# A minibinder for a bacterial biotin/lipoyl-binding protein

The binder covers a surface of strands and loops on a bacterial biotin/lipoyl-binding protein, where exposed hydrophobic side chains lie alongside charged ones.

Target sequence: MNDEFKDLFVDGSNYKTKLTRKFGLRKIKPEVDDPKIIKAFIPGLIKAVYVKEGDSVRRGDKLLVLEAMKMENQILSATKGTVKKINVEAGKVVVKGEILLEIE

Starting binder, a helical chain of 85 residues: PSPQEELLGNFLFMLMQIFHDKDFLSFVKEEAKKVRSVEDFVEVYEKLRKYLIEELGYSEDSPRFHLFEIVYPNIKRELEKLENQ

In silico complex, binder last:
């Protein structure tokens, strides 16, 4: 059952993804993650936090730096919103999956 | 392990933390074996990017695709340093 293609053809301009459809989404969007809950994707050291609770952020804004494997990884916001809670500070060692910051 | 091998291993390890699709991760592992230069790595990156969008259906706006785009420049920069030694 993979047929909502015809509706996309009628719109013509927006067949955006091979994954169509009504109910048949595969697990191809592993984004069960909430983009407003920022987690450490690897263990590491928080080198810097660029935002404060109450700040407005937009997609792509710098939130913090997670140093791991001798590299500095700038963690950016995936969405717009307001910083609700910051659970970390520079110097904190974090584990994978640890919630670093929440956006509302 | 050579510095390059260690760096590419770190790249694989980081992608394993971001993505869980076994076919994709196997593809990363096999493509990483082909990297002998920064130019090779750029080609591998483009293949991985294409895989994520076309085979796995990530949008360029997705959080995990965003993390992939963060990891790549870091690894590329370190490979460039190794080549210029």
């Amino acid at each position: 059952m993979n047929d909502e293609f015809k509706d996309l053809f009628v719109d013509g301009s927006n067949y955006k993804t091979k994954l169509t459809r009504k109910f048949g989404l595969r697990k191809i969007k592993p984004e069960v993650d909430d983009p407003k809950i920022i987690k450490a994707f690897i263990p590491g050291l928080i080198k810097a936090v660029y935002v404060k609770e109450g700040d407005s952020v937009r997609r792509g804004d710098k939130l913090l730096v997670l140093e791991a494997m001798k590299m500095e990884n700038q963690i950016l916001s995936a969405t717009k919103g307001t910083v609700k809670k910051i659970n970390v500070e520079a110097g904190k060692v974090v584990v994978k999956g640890e919630i670093l910051l929440e956006i509302e | 392990p050579s510095p390059q091998e260690e760096l590419l291993g770190n790249f694989l390890f980081m992608l394993m933390q971001i993505f869980h699709d076994k076919d994709f991760l196997s593809f990363v592992k096999e493509e990483a074996k082909k990297v002998r230069s920064v130019e090779d790595f750029v080609e591998v990156y483009e293949k991985l990017r294409k895989y994520l969008i076309e085979e796995l259906g990530y949008s360029e706006d997705s959080p995990r695709f965003h993390l992939f785009e963060i990891v790549y420049p870091n690894i590329k920069r370190e490979l460039e340093k190794l080549e210029n030694q």

All structures and outcomes here come from computer prediction, and none is measured in a lab. Each design makes one or two swaps in the incumbent, the best binder so far. Residues belong to the binder unless marked as the target's.

## The first and fourth helices

What happens with p.Gln17Phe in helix 1 and p.Ile75Phe in helix 4? The design ranks worse than the start. Gln17 lies against target Ile42 and hydrogen-bonds to target Lys96, while Ile75 meets target Met71. The variant has no reliable placement, but phenylalanine cannot make that bond, and either ring may crowd its site.

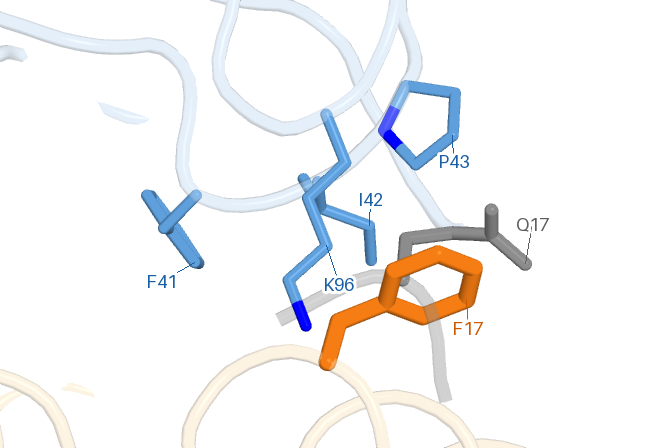
The swap p.Gln17Phe, old side chain gray and new orange, with target Phe41, Ile42 and Lys96 in blue. Here and below, any dashes link polar atoms that lie close in one sampled model; the text goes by what most predictions agree on, which may be fewer bonds.

How do p.Met14Leu in helix 1 and p.Pro73Leu in helix 4 fare? They come out ahead in the prediction, making a new incumbent. The binder shifts: residue 14 keeps target Met69 and trades target Met71 for target Phe41 and Ile42, while Asn74 gains a hydrogen bond to the backbone of target Gln74. Leu73 only grazes target Leu76, though removing proline may steady the helix. Either swap could be responsible.

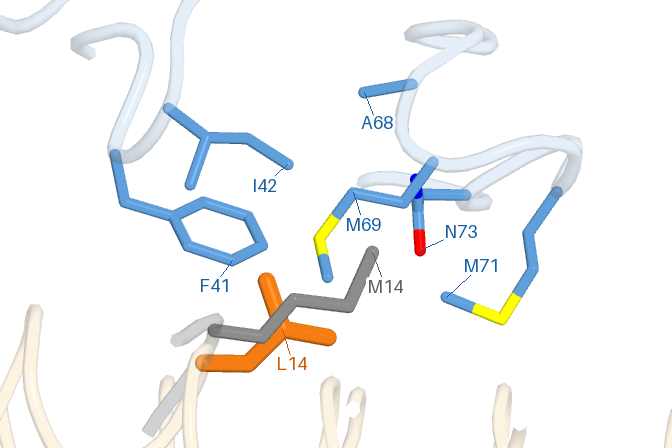
The swap p.Met14Leu among target Phe41, Ile42, Met69 and Met71.

What about p.Tyr58Ser in a loop with p.His66Asn in helix 4? The pair is predicted to be harmful, and its position on the target is uncertain. Tyr58 hardly reaches target Pro30, whereas His66 rests against target Arg59, Leu76, Ser77 and Ala78. Asparagine may cover that patch less fully.

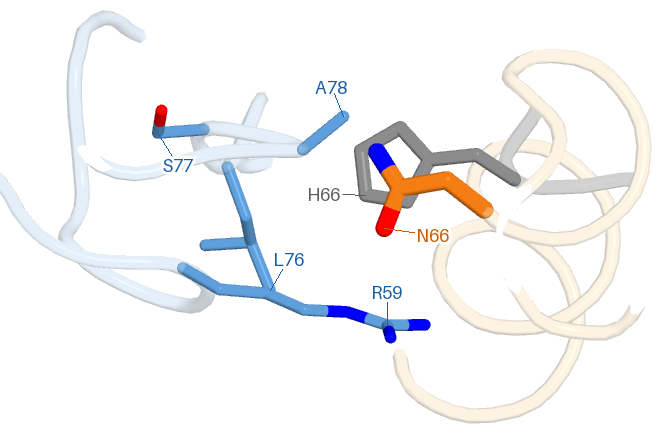
The swap p.His66Asn beside target Arg59, Leu76, Ser77 and Ala78.

Where do p.Glu55Thr in helix 3 and p.Ile70Leu in helix 4 leave the design? It falls far behind in the prediction, without a dependable pose. Glu55 only brushes the target, while Ile70 presses on target Leu76. Leucine's different branching may fit poorly, though its effect is not isolated.

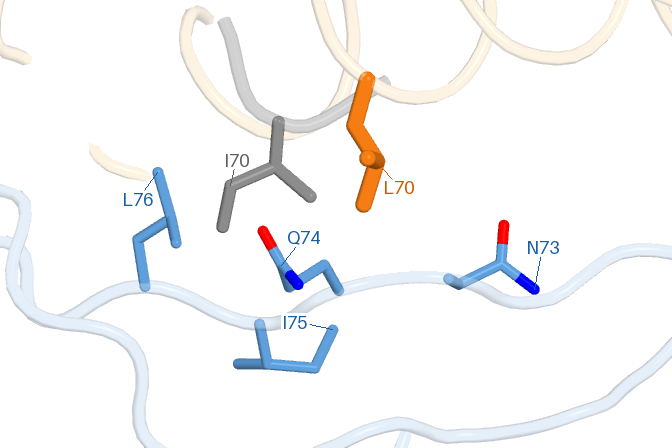
The swap p.Ile70Leu beside target Gln74, Ile75 and Leu76.

What follows from p.Gln17Gly in helix 1 and p.Leu56Gln in helix 3? The design is predicted to bind much worse and cannot be placed reliably. Glycine removes the side chain that reaches target Ile42 and Lys96, and may loosen the helix. Glutamine may also replace Leu56 poorly against target Lys27.

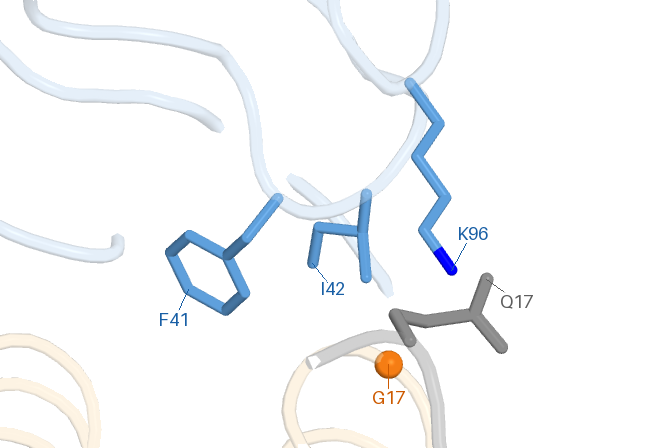
The swap p.Gln17Gly near target Phe41, Ile42 and Lys96.

How does p.Phe13Trp in helix 1 do with p.Ile70Ser in helix 4? Together they rank worse, leaving the new contacts uncertain. Phe13 touches target Met69, where tryptophan may be too bulky, and small, polar serine probably cannot cover target Leu76 as Ile70 does.

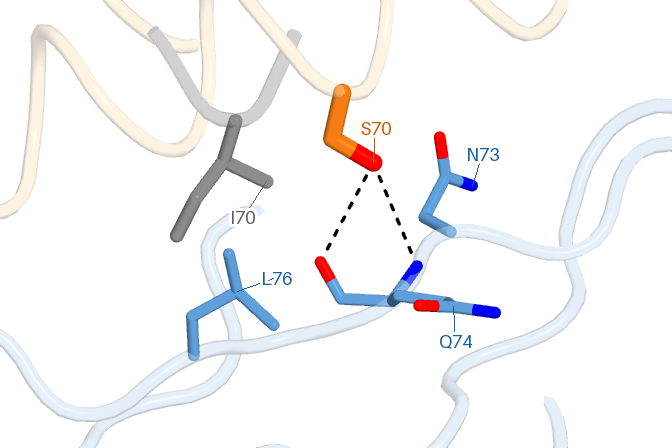
The swap p.Ile70Ser near target Asn73, Gln74 and Leu76.

And p.Leu14Ala in helix 1 with p.Arg77Val in helix 4? These are predicted to be very harmful, and no convincing pose emerges. Alanine is probably too short to fill Leu14's place among target Phe41, Ile42 and Met69. Valine likewise lacks the reach that brings Arg77 to target Gln74.

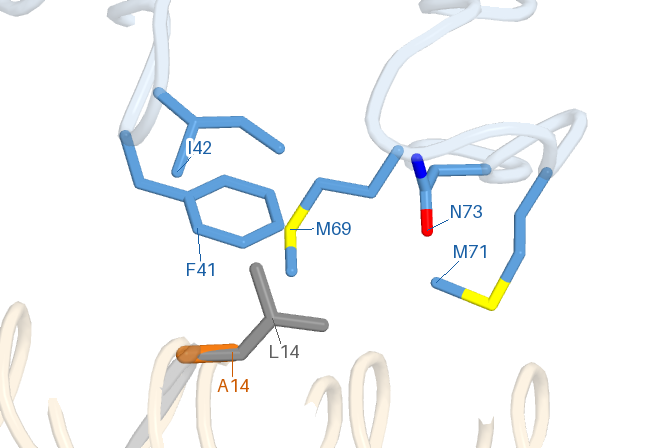
The swap p.Leu14Ala, overlaid on the earlier pose, with target Phe41, Ile42 and Met69.

What does p.His66Phe do alone in helix 4? It is predicted to bind better, and this design becomes the incumbent. Phenylalanine keeps histidine's contacts with target Arg59, Leu76, Ser77 and Ala78 but gives up hydrogen bonds to the backbone of target Leu76 and Ala78. Broad nonpolar coverage seems to count for more here than those bonds.

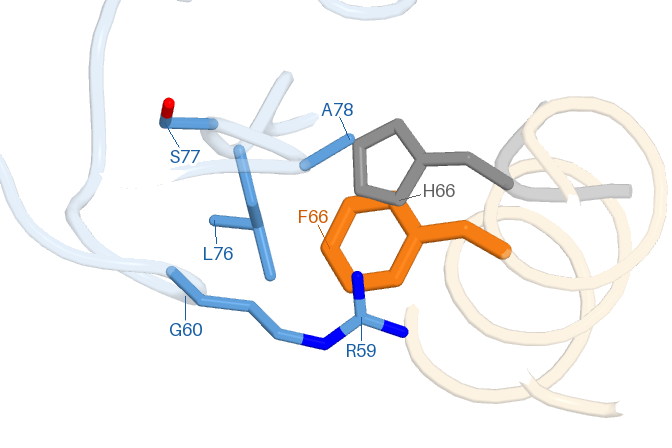
The swap p.His66Phe against target Arg59, Leu76, Ser77 and Ala78.

Does p.Ile75Val in helix 4 make a difference? It ranks worse. Valine still touches target Met71, but the binder shifts and Asn10 loses its contact with that methionine. Isoleucine's extra carbon may help seat the two helices.

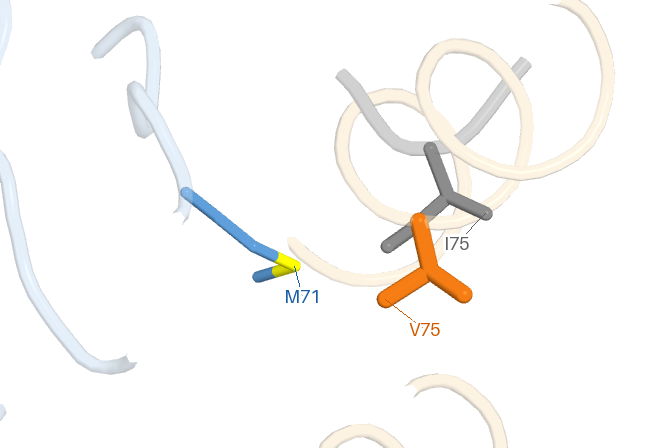
The swap p.Ile75Val next to target Met71.

What of p.Gln4Ala, early in helix 1? It is predicted to be harmless, ranking about level, so the incumbent stays. Neither side chain has a lasting target contact. Elsewhere Arg64 loses its salt bridge to target Glu31, apparently at little cost.

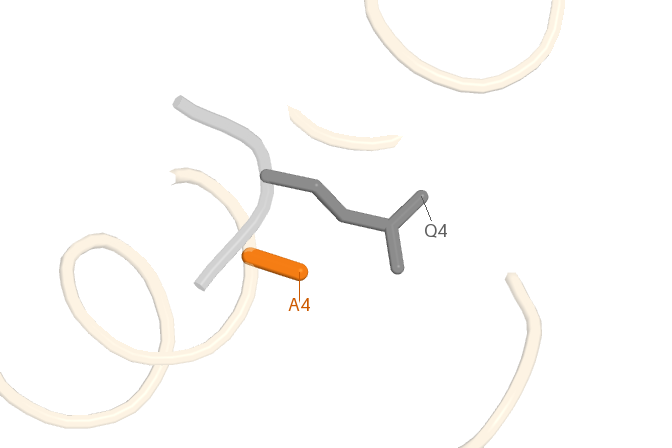
The swap p.Gln4Ala, with no target residue close enough to draw.

How does the design respond to p.Leu14Met in helix 1 and p.Phe65Tyr in helix 4? It ranks far better, and both swaps are carried forward. The restored methionine keeps leucine's contacts with target Phe41, Ile42 and Met69 and adds target Met71, while Ile18 regains target Phe41. Its flexible chain may suit this patch. Residue 65 has no steady target contact before or after, but an indirect contribution remains possible, especially as leucine was part of an earlier gain.

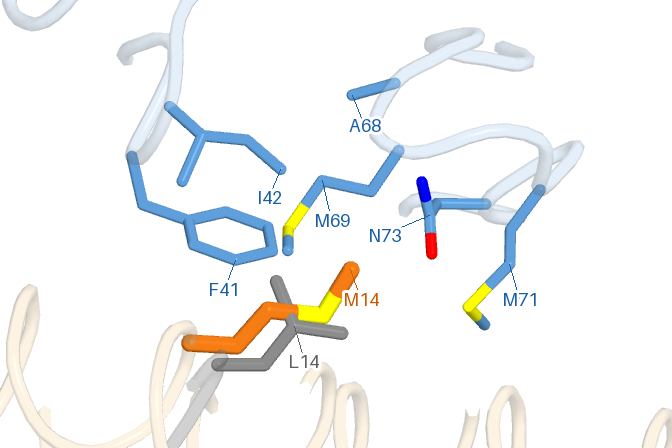
The swap p.Leu14Met among target Phe41, Ile42, Met69 and Met71.

What comes of p.Gln17Asp in helix 1 with p.Phe66Leu in helix 4? The design comes out far behind in the prediction, with no trustworthy placement. Aspartate could attract target Lys96 but may be too short to reproduce glutamine's contacts. Leucine lacks the flat ring that covers the patch around target Leu76.

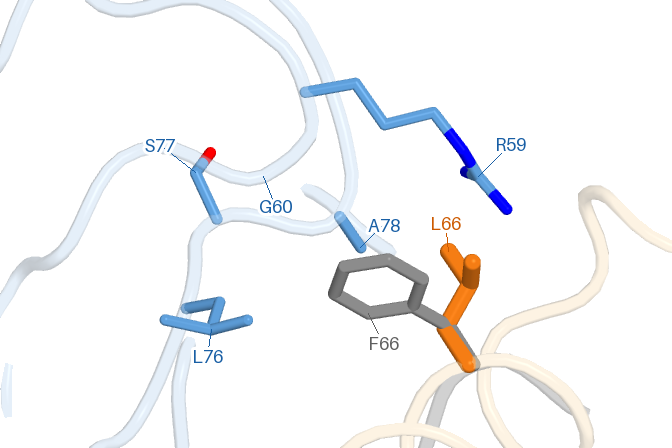
The swap p.Phe66Leu, overlaid on the earlier pose, with target Arg59 and Leu76.

## The loops and the rim

How do the loop swaps p.Asp21Ile and p.Ser62Phe turn out? They rank much worse, and the pose is unresolved. Asp21 skims target Arg26, and Ser62 sits against target Glu31. Larger hydrophobic groups probably suit these charged surroundings poorly.

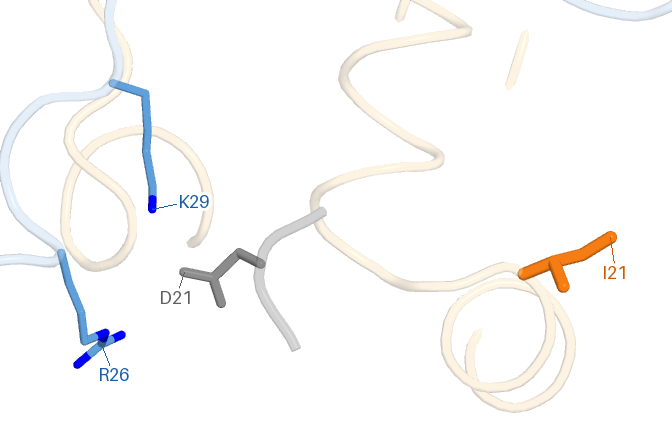
The swap p.Asp21Ile, overlaid on the earlier pose, near target Arg26 and Lys29.

What is the effect of p.Asn10Val in helix 1 with p.Glu78Asn in helix 4? The design is predicted to bind far worse. Valine still touches target Met69 but loses Asn10's hydrogen bond to its backbone. Residues 7, 10 and 14 leave target Met71, the shortened residue 78 scarcely reaches it, and Glu6 loses its salt bridge to target Lys70. The whole edge seems to loosen.

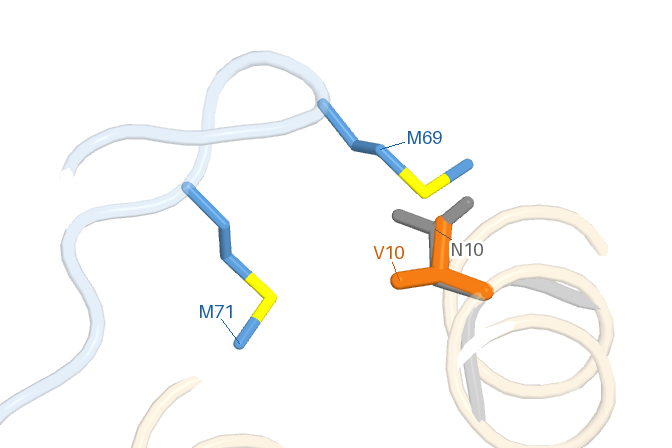
The swap p.Asn10Val by target Met69 and Met71, with the old binder overlaid on the new pose.

What about p.Pro63Ile and p.Arg64Lys, where helix 4 begins? The pair ranks far worse and yields no clear pose. Pro63 nestles against target Asp33 and Pro35, and Arg64 forms a salt bridge with that aspartate. Lysine keeps the charge, so the loss may lie in arginine's geometry or proline's rigidity.

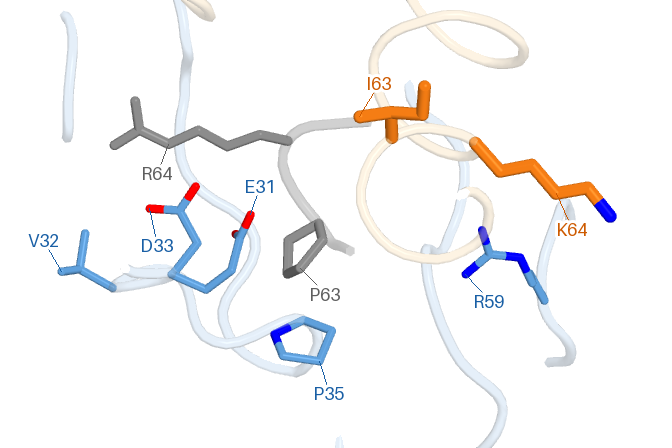
The swaps p.Arg64Lys and p.Pro63Ile, overlaid on the earlier pose, near target Asp33 and Pro35.

And p.Arg64Glu by itself? It is predicted to be very harmful. The salt bridge to target Asp33 disappears, leaving only a glancing contact with target Pro30. This acidic target loop probably repels glutamate.

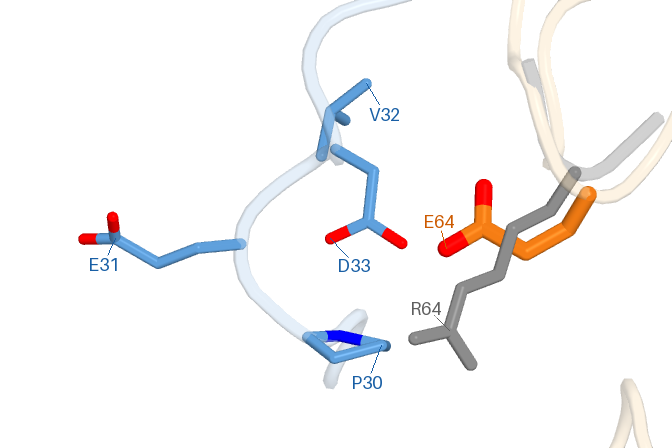
The swap p.Arg64Glu near target Pro30, Glu31 and Asp33.

How do p.Glu60Leu in a loop and p.Glu78Met in helix 4 compare with the incumbent? They rank much worse. Residue 60 keeps its backbone hydrogen bond to target Arg59 and residue 78 still meets target Met71, so their own contacts do not explain it. Losses appear elsewhere, including Glu6's salt bridge and Asn10's hydrogen bond.

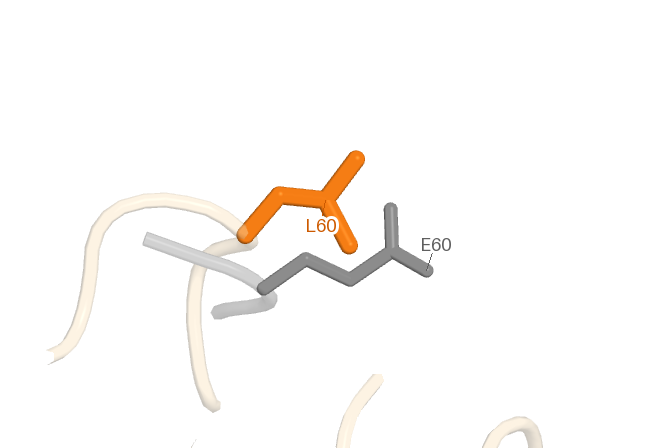
The swap p.Glu60Leu, with no target residue close enough to draw.

## Along the target's strands

What happens when p.Arg64Glu joins p.Asn74Phe in helix 4? The design lands far behind in the prediction, its placement uncertain. Phenylalanine cannot make Asn74's hydrogen bond to the backbone of target Gln74. However, the charge reversal is already costly alone, so this says little about position 74.

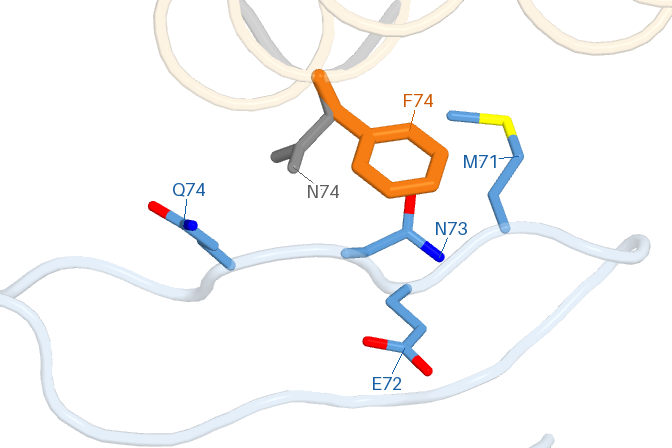
The swap p.Asn74Phe, overlaid on the earlier pose, beside target Asn73 and Gln74.

How does p.Phe66Thr fare in the same helix? It is predicted to bind much worse. Threonine hydrogen-bonds to target Arg59 and touches target Ala78, but loses the ring's contacts with target Leu76 and Ser77. A polar bond again seems a poor substitute for coverage.

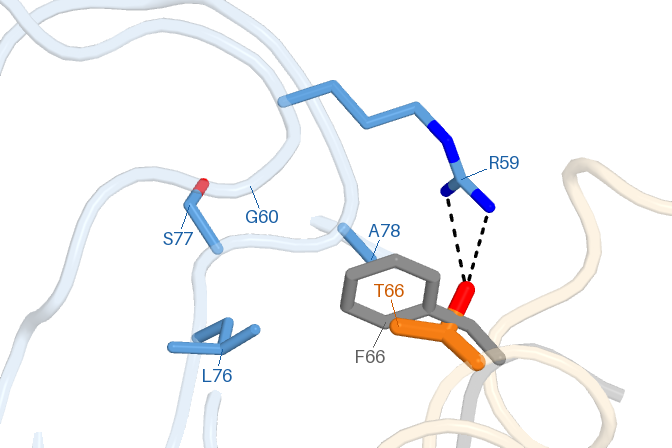
The swap p.Phe66Thr beside target Arg59, Leu76, Ser77 and Ala78.

## The whole interface

The best design carries p.Phe65Tyr, p.His66Phe and p.Pro73Leu, with Met14 restored. It ranks far better than the start, and its interface is predicted with confidence.

Final sequence: PSPQEELLGNFLFMLMQIFHDKDFLSFVKEEAKKVRSVEDFVEVYEKLRKYLIEELGYSEDSPRYFLFEIVYLNIKRELEKLENQ

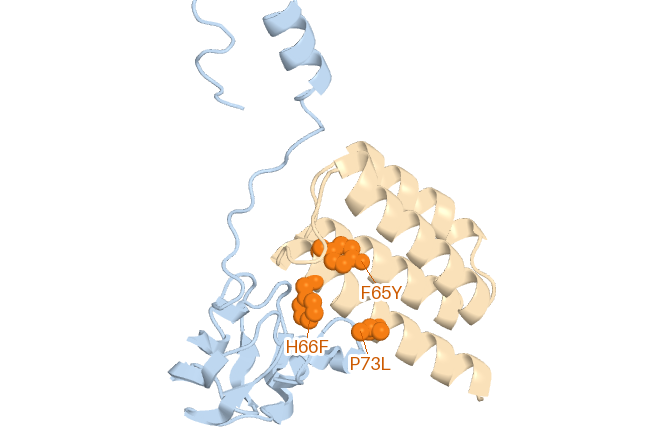
The final complex, target pale blue and binder pale orange, with side chains that differ from the start as orange spheres.

The predictions favor a hydrophobic center: Met14 across target Phe41, Ile42, Met69 and Met71, isoleucine at 70 and 75, and phenylalanine at 66 over the patch around target Leu76. Around it they favor polar partners, with Arg64 at target Asp33, Gln17 at target Lys96 and Asn10 at the backbone of target Met69. Single swaps support the choices at 64, 66 and 75, while the rest are inferred from pairs. The predictions argue against shrinking the central side chains, replacing polar rim residues with hydrophobic ones, and facing the target's acidic loop with a negative charge.